Mutational analysis of a nanobody designed against RaiA

The nanobody covered a surface of the ribosome-associated translation inhibitor RaiA made up of acid-rich strands, their adjoining loops and a lysine-bearing helix. All structures and binding outcomes described here were computed, not measured.

Target sequence: MTLTMKGVHYDISDRTKEFLDDKMSHLDPFKDLIVNADIVITKDKNEYRVESNIHFRWGTMVHLHEVDLELYPAIEKLVDKLDAKISKEKEKVKDHHHQSHHDVKEE

Starting nanobody, numbered sequentially along the chain: QVQLVETGGGLVQPGGSLRLSCTASGFTISGYSMTWYRQAPGKQRELVAVISGYGNSTNYTDSVRGRFTISRDNTKNMVYLQMNSLKPEDTAVYYCNVSDLDSWGQGTQVTVSS

Here is the predicted structure of the unmutated complex.
Amino acid sequence: MTLTMKGVHYDISDRTKEFLDDKMSHLDPFKDLIVNADIVITKDKNEYRVESNIHFRWGTMVHLHEVDLELYPAIEKLVDKLDAKISKEKEKVKDHHHQSHHDVKEE
Amino acid sequence: QVQLVETGGGLVQPGGSLRLSCTASGFTISGYSMTWYRQAPGKQRELVAVISGYGNSTNYTDSVRGRFTISRDNTKNMVYLQMNSLKPEDTAVYYCNVSDLDSWGQGTQVTVSS
């Protein structure tokens, strides 16, 4: 997995990079399923927006975003969304594999 | 069609209270972070309060902390903003919003004036 981080009107500190890396490391069971995770952090007045484009190995791309008055809660919520999204996508692949063996042998 | 409709605004004296409601349709709010923003005349819209998708965390801009409370009722598909100890600086149009869908309603006017 390639992880990139960019700040728009915001200089991303080393501590913030470490925090995001730590949160992303909790996705380790699934990180082989992600080709790219591109994170953009924007500070606008009193809000932090954290957006991501996630490219999965099976070709799906997702765009996630969160907002908070504090940066780290916004990051945490975004990573929690990503974790839920990965789990849902993994269950789809697992179900189709089992359904393929049961219903259809060629596809 | 995603729609957010804000109600409950009005004219109130300083120190008064109002409860704003946001009714969502076209989607189920469960699992979405919901927000209240406000925009005063001649100013940029600012984030006031946020509540996580399952309601287990909230946050507020400093000027309203301790006076405003965001809450949600996922079974009614509604979000609320309880505003207490209102001040003239709280005068604005208040909007609810969904972070993931970039959908806005018309807002509800709150005017705090003696």

In the starting model, nanobody framework residues Tyr37, Leu47 and Thr61 engaged the target around Asn46 and Glu47. CDR1 reached target Glu66, CDR2 lay over target Asp68 and Leu69, and CDR3 met target His65 and Lys81. Every mutation was made in the nanobody, on the running best, which was initially the starting design.

Round 1. With leucine in place of Asn59 (CDR2) and lysine in place of Ser99 (CDR3), predicted affinity stood far below that of the running best. Asn59 had hydrogen-bonded to target Asp68 and rested against target Leu69, while Ser99 had made a backbone hydrogen bond with target His65. The variant could not be placed reliably on RaiA and was discarded. Leucine's side chain cannot hydrogen-bond to aspartate, which may have contributed.

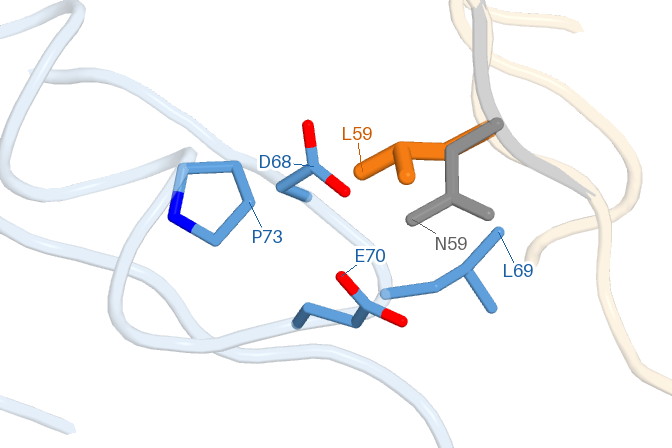
Leucine in place of Asn59 near target Asp68 and Leu69, with the old side chain gray, the new one orange and target residues blue. Throughout, dashed lines are the polar contacts of just the one model drawn; the description keeps to bonds found in a majority of the models.

Round 2. Tyrosine in place of Ser52 (CDR2) and tryptophan in place of Asp100 (CDR3) greatly weakened the modelled interaction. Ser52 had only grazed target Lys77, whereas Asp100 had lain against target His65 and formed a salt bridge with target Lys81. No dependable binding mode emerged. Both the lost charge pair and the added aromatic bulk were plausible causes.

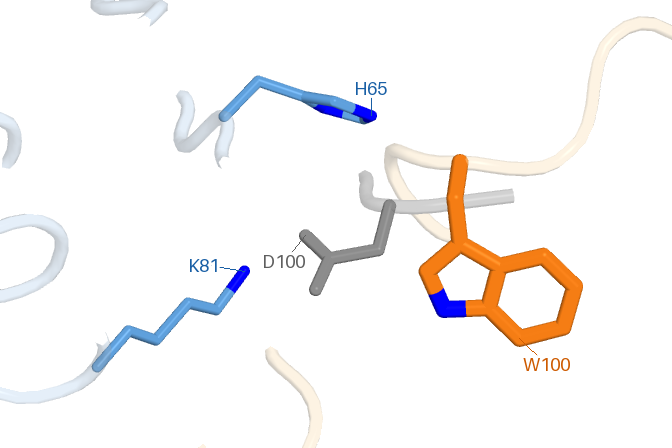
Tryptophan in place of Asp100, with target His65 and Lys81.

Round 3. The variant with asparagine in place of Ser99 and threonine in place of Asp100 was expected to bind far less tightly than the running best. These CDR3 neighbours had both contacted target His65, but their new contacts could not be established. Threonine, although polar, lacks the negative charge that had complemented target Lys81.

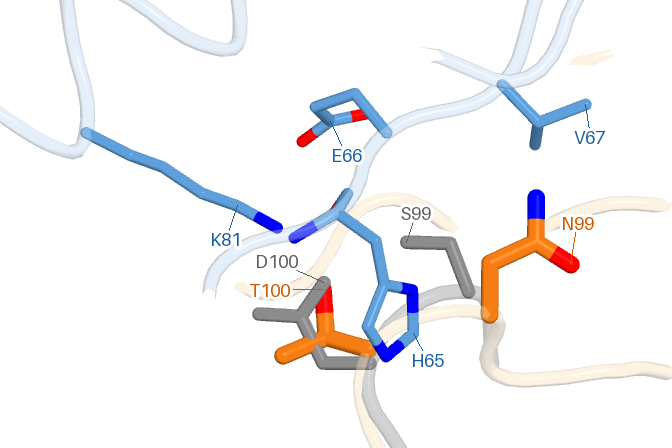
Asparagine in place of Ser99 and threonine in place of Asp100, with target His65 and Lys81.

Round 4. After tyrosine was put in place of Ser33 (CDR1) and asparagine in place of Asp100, computed affinity fell far below that of the running best, and the complex became uncertain. Ser33 had hydrogen-bonded to target Glu66. Asparagine removed a like charge near that glutamate, but also the charge paired with target Lys81. Any relief of repulsion was apparently outweighed.

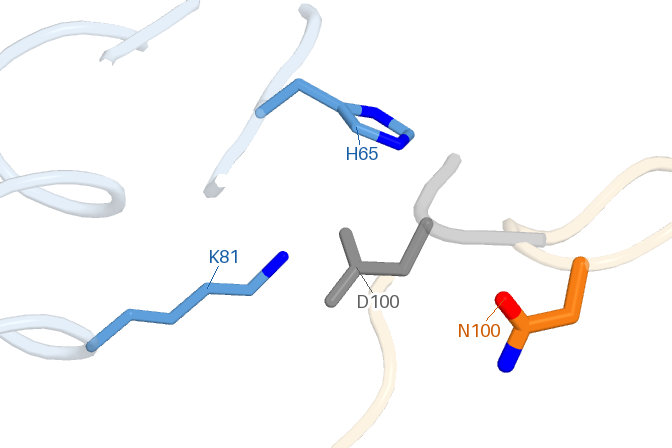
Asparagine in place of Asp100, with target His65 and Lys81.

Round 5. Phenylalanine in place of Thr35 (CDR1) and histidine in place of Ser99 sharply weakened the predicted interaction. Thr35 had made glancing contact with target Val67, on the same strand that Ser99 bonded to. The variant had no well-defined position, so crowding of that strand by the new rings remained a conjecture.

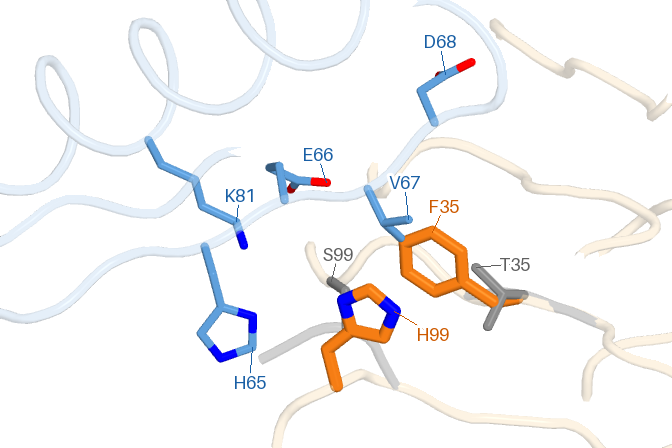
Histidine in place of Ser99 and phenylalanine in place of Thr35, with target His65 through Asp68.

Round 6. A variant carrying tyrosine in place of Ser33 and isoleucine in place of Leu101 (CDR3) was predicted to bind much less tightly than the running best, and gave no trustworthy complex. Leu101 had made no persistent target contact. Suspicion therefore fell on tyrosine, perhaps too long to reproduce serine's bond to target Glu66, although it was never tested alone.

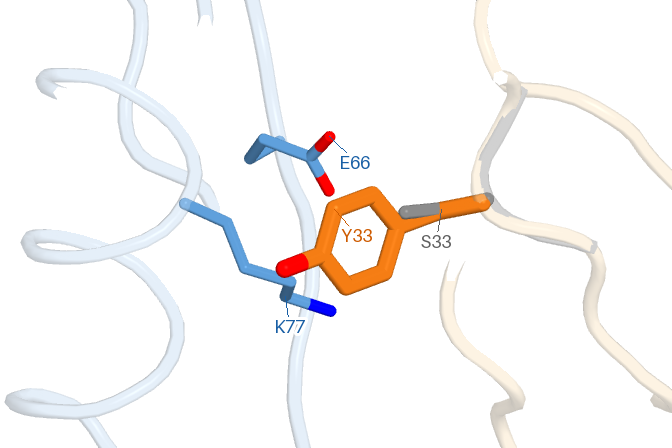
Tyrosine in place of Ser33, with target Glu66 and Lys77.

Round 7. With threonine in place of Ser52 and aspartate in place of Ser99, modelled affinity lay far below that of the running best. The serines had sat by target Lys77 and His65, respectively, and their replacements could not be located with confidence. Aspartate added a negative charge beside nanobody Asp100, possibly increasing repulsion from target Glu66.

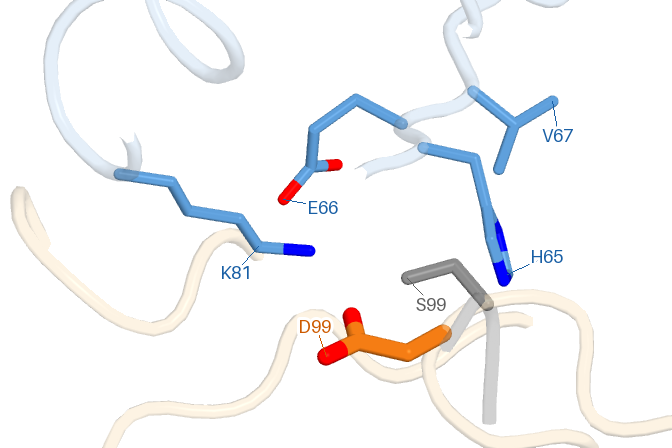
Aspartate in place of Ser99, with target His65, Glu66 and Val67.

Round 8. Glycine in place of Ser99 and asparagine in place of Asp100 severely weakened the computed interaction, leaving no settled binding mode. Glycine can still form backbone hydrogen bonds, but it may have loosened the loop over target His65, while asparagine gave up the salt bridge to target Lys81.

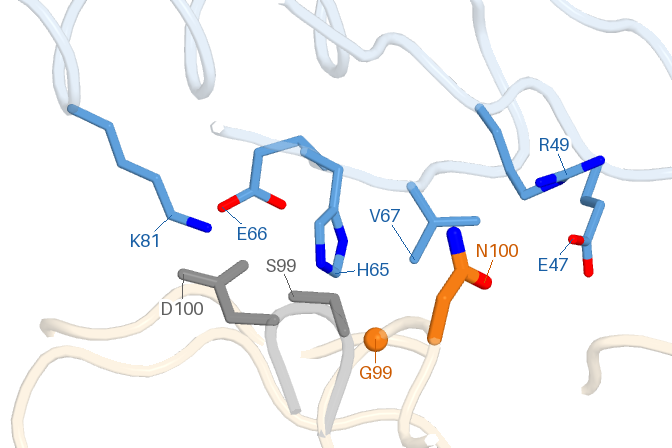
Asparagine in place of Asp100 and glycine in place of Ser99, with target His65, Glu66 and Lys81.

Round 9. The nanobody with glycine in place of Ser33 and serine in place of Asn59 was expected to bind far more weakly than the running best. Its placement was unreliable. Glycine lacks a hydroxyl to offer target Glu66, and serine may have been too short to reach target Asp68 as asparagine had.

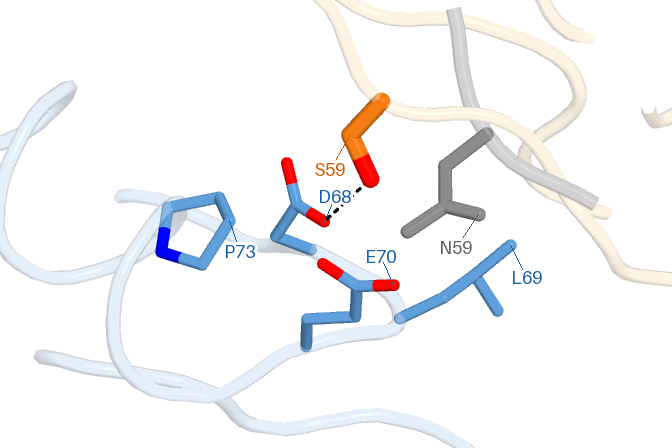
Serine in place of Asn59, with target Asp68, Leu69 and Glu70.

Round 10. Predicted affinity with threonine in place of Ser52 and histidine in place of Asn59 stood far below that of the running best. Both mutations enlarged CDR2 side chains, one beside target Lys77 and the other at the hydrogen bond to target Asp68. Without a credible complex, the contacts could not show which mattered.

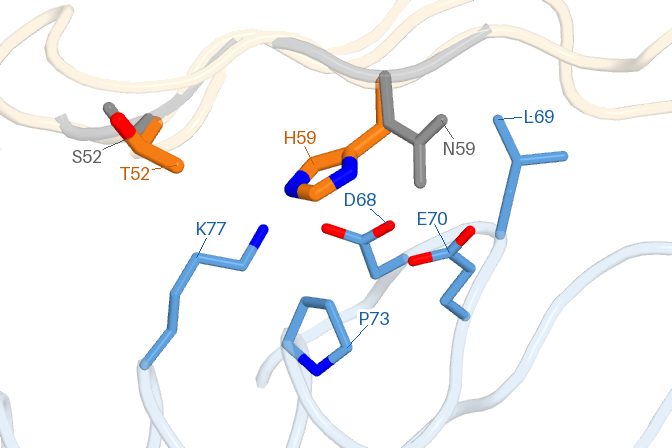
Histidine in place of Asn59 and threonine in place of Ser52, with target Asp68, Leu69 and Lys77.

Round 11. Leucine in place of Thr35 and histidine in place of Val50 (CDR2) greatly weakened the predicted interaction, and the starting design remained the running best. Val50 had rested against target Asp68, and Thr35 had brushed target Val67. The new geometry was undetermined, but larger side chains may not have fitted against this strand.

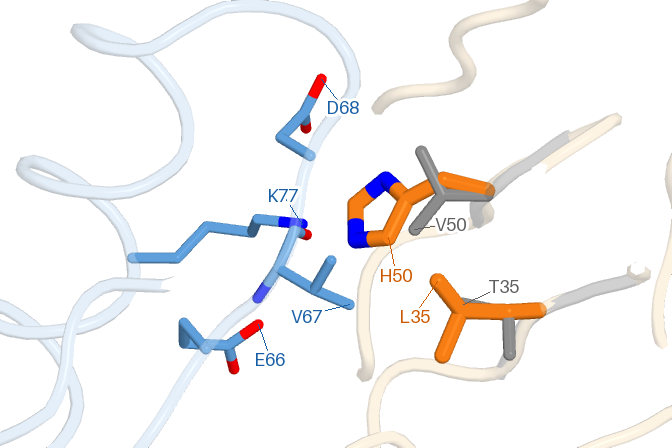
Histidine in place of Val50 and leucine in place of Thr35, with target Val67 and Asp68.

Round 12. The variant with asparagine in place of Thr35 and proline in place of Ser99 was predicted to bind more tightly than the running best, and both mutations were carried forward. Asn35, like threonine, only skimmed target Val67. Pro99 kept the backbone hydrogen bond with target His65 and added packing against target His65 and Val67. Elsewhere, nanobody Ser52 settled against target Lys77, and nanobody Asp100 gained a hydrogen bond to the backbone of target His65. Proline's rigid, nonpolar ring plausibly suited this patch, though its effect could not be separated from asparagine's.

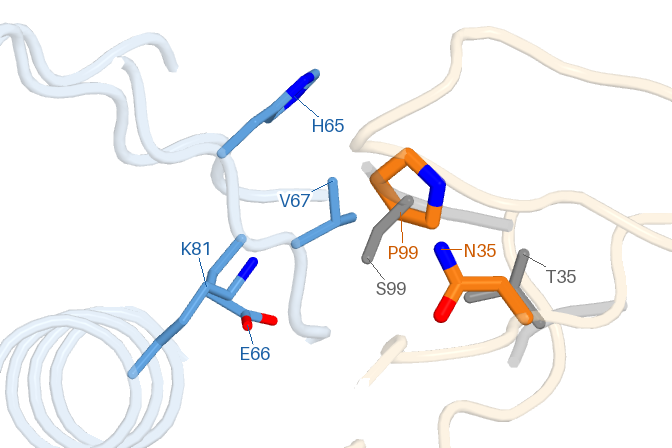
Proline in place of Ser99 and asparagine in place of Thr35, with target His65 and Val67.

Round 13. With proline in place of Ser33 and leucine in place of Tyr54 (CDR2), computed affinity dropped far below that of the running best. Tyr54 had lain against Lys81 and Ala84 on the target helix. The variant had no reliable bound arrangement. Proline cannot donate a hydrogen bond to target Glu66, and leucine may have covered the helix differently.

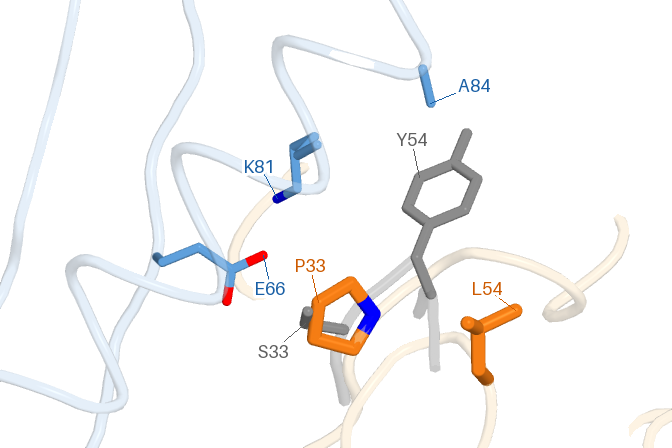
Proline in place of Ser33 and leucine in place of Tyr54, with target Glu66, Lys81 and Ala84.

Round 14. Isoleucine in place of Tyr54 and methionine in place of Pro99 strengthened the modelled interaction, and this variant became the running best. Ile54 met target Asp80 instead of target Lys81 and Ala84. Met99 lost the backbone hydrogen bond but retained packing against target His65 and Val67, and nanobody Leu47 now also reached that valine. This suggested that nonpolar contact at position 99 mattered more than the bond or proline's rigidity, although neither mutation was isolated.

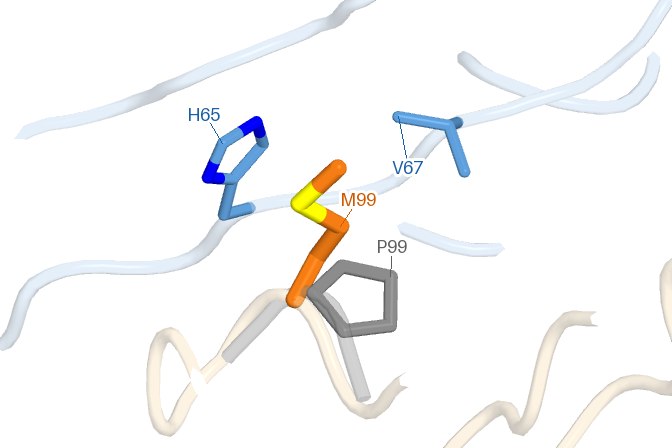
Methionine in place of Pro99, with target His65 and Val67.

Round 15. A variant with valine in place of Ser33 and leucine in place of Val50 was expected to bind far less tightly than the running best, and could not be positioned convincingly. Valine offered no hydroxyl to target Glu66, while the longer leucine may have overfilled the space against target Asp68.

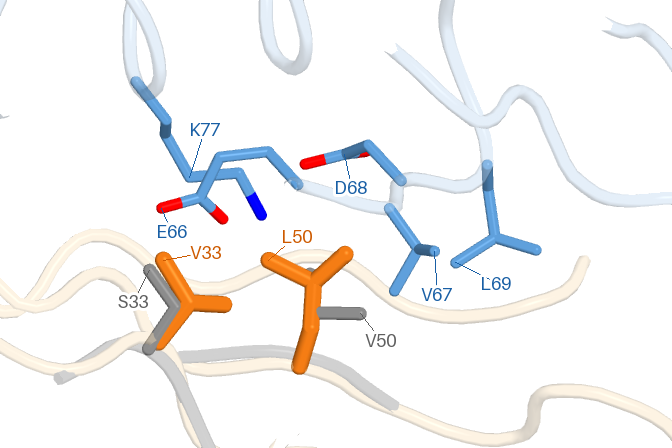
Leucine in place of Val50 and valine in place of Ser33, with target Glu66 and Asp68.

Round 16. With threonine in place of Met99 and serine in place of Asp100, predicted affinity stood below that of the running best, and neither mutation was kept. Thr99 still lay against target His65 and Val67 and also met target Glu66. Ser100, however, scarcely reached target His65 and Lys81, forfeiting the hydrogen bond and salt bridge. Nanobody Leu47 and Thr61 lost their packing against target Val67 and Leu69, respectively, and nanobody Asn59 lost a hydrogen bond to target Glu70. The shorter CDR3 side chains thus appeared to loosen the wider interface.

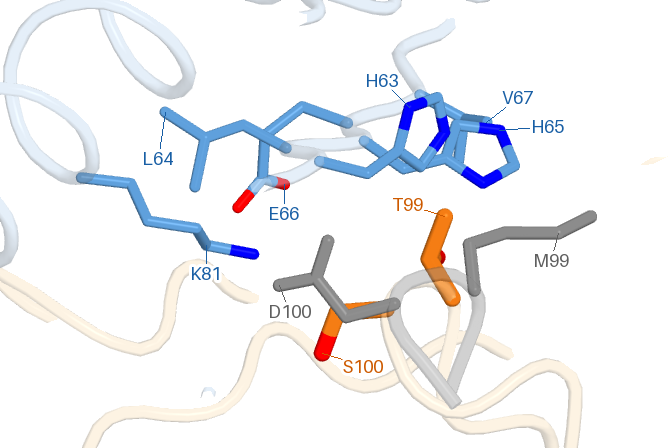
Threonine in place of Met99 and serine in place of Asp100, with target His65, Glu66, Val67 and Lys81.

The best design overall came from round 14. It differed from the start by Asn35, Ile54 and Met99, and was predicted to bind far more strongly, with a confidently modelled interface.

Final sequence: QVQLVETGGGLVQPGGSLRLSCTASGFTISGYSMNWYRQAPGKQRELVAVISGIGNSTNYTDSVRGRFTISRDNTKNMVYLQMNSLKPEDTAVYYCNVMDLDSWGQGTQVTVSS

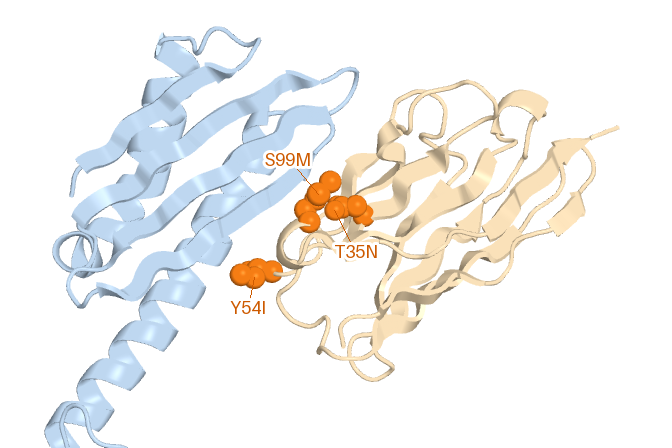
The whole final complex, with the target pale blue, the nanobody pale orange and side chains that differ from the start as orange spheres.

Because mutations came in pairs, preferences at single positions remained inferences. The predictions favored compact hydrogen-bonding side chains facing the target's acids: nanobody Ser33 for target Glu66, and nanobody Asn59 for target Asp68 and Glu70. In CDR3 they favored nonpolar methionine or proline at 99, over target His65 and Val67, and aspartate at 100, paired with target Lys81. In CDR2, small Val50 and Ser52 fitted against target Asp68 and Lys77, with nanobody Ile54 against target Asp80. Framework Tyr37, Leu47 and Thr61, never varied, held the region around target Asn46 and Glu47. The predictions disfavored replacing nanobody Ser33, Asn59 or Asp100, enlarging positions 50 or 52, and placing bulky hydrophobic residues at 35 or charged residues, asparagine, histidine or glycine at 99.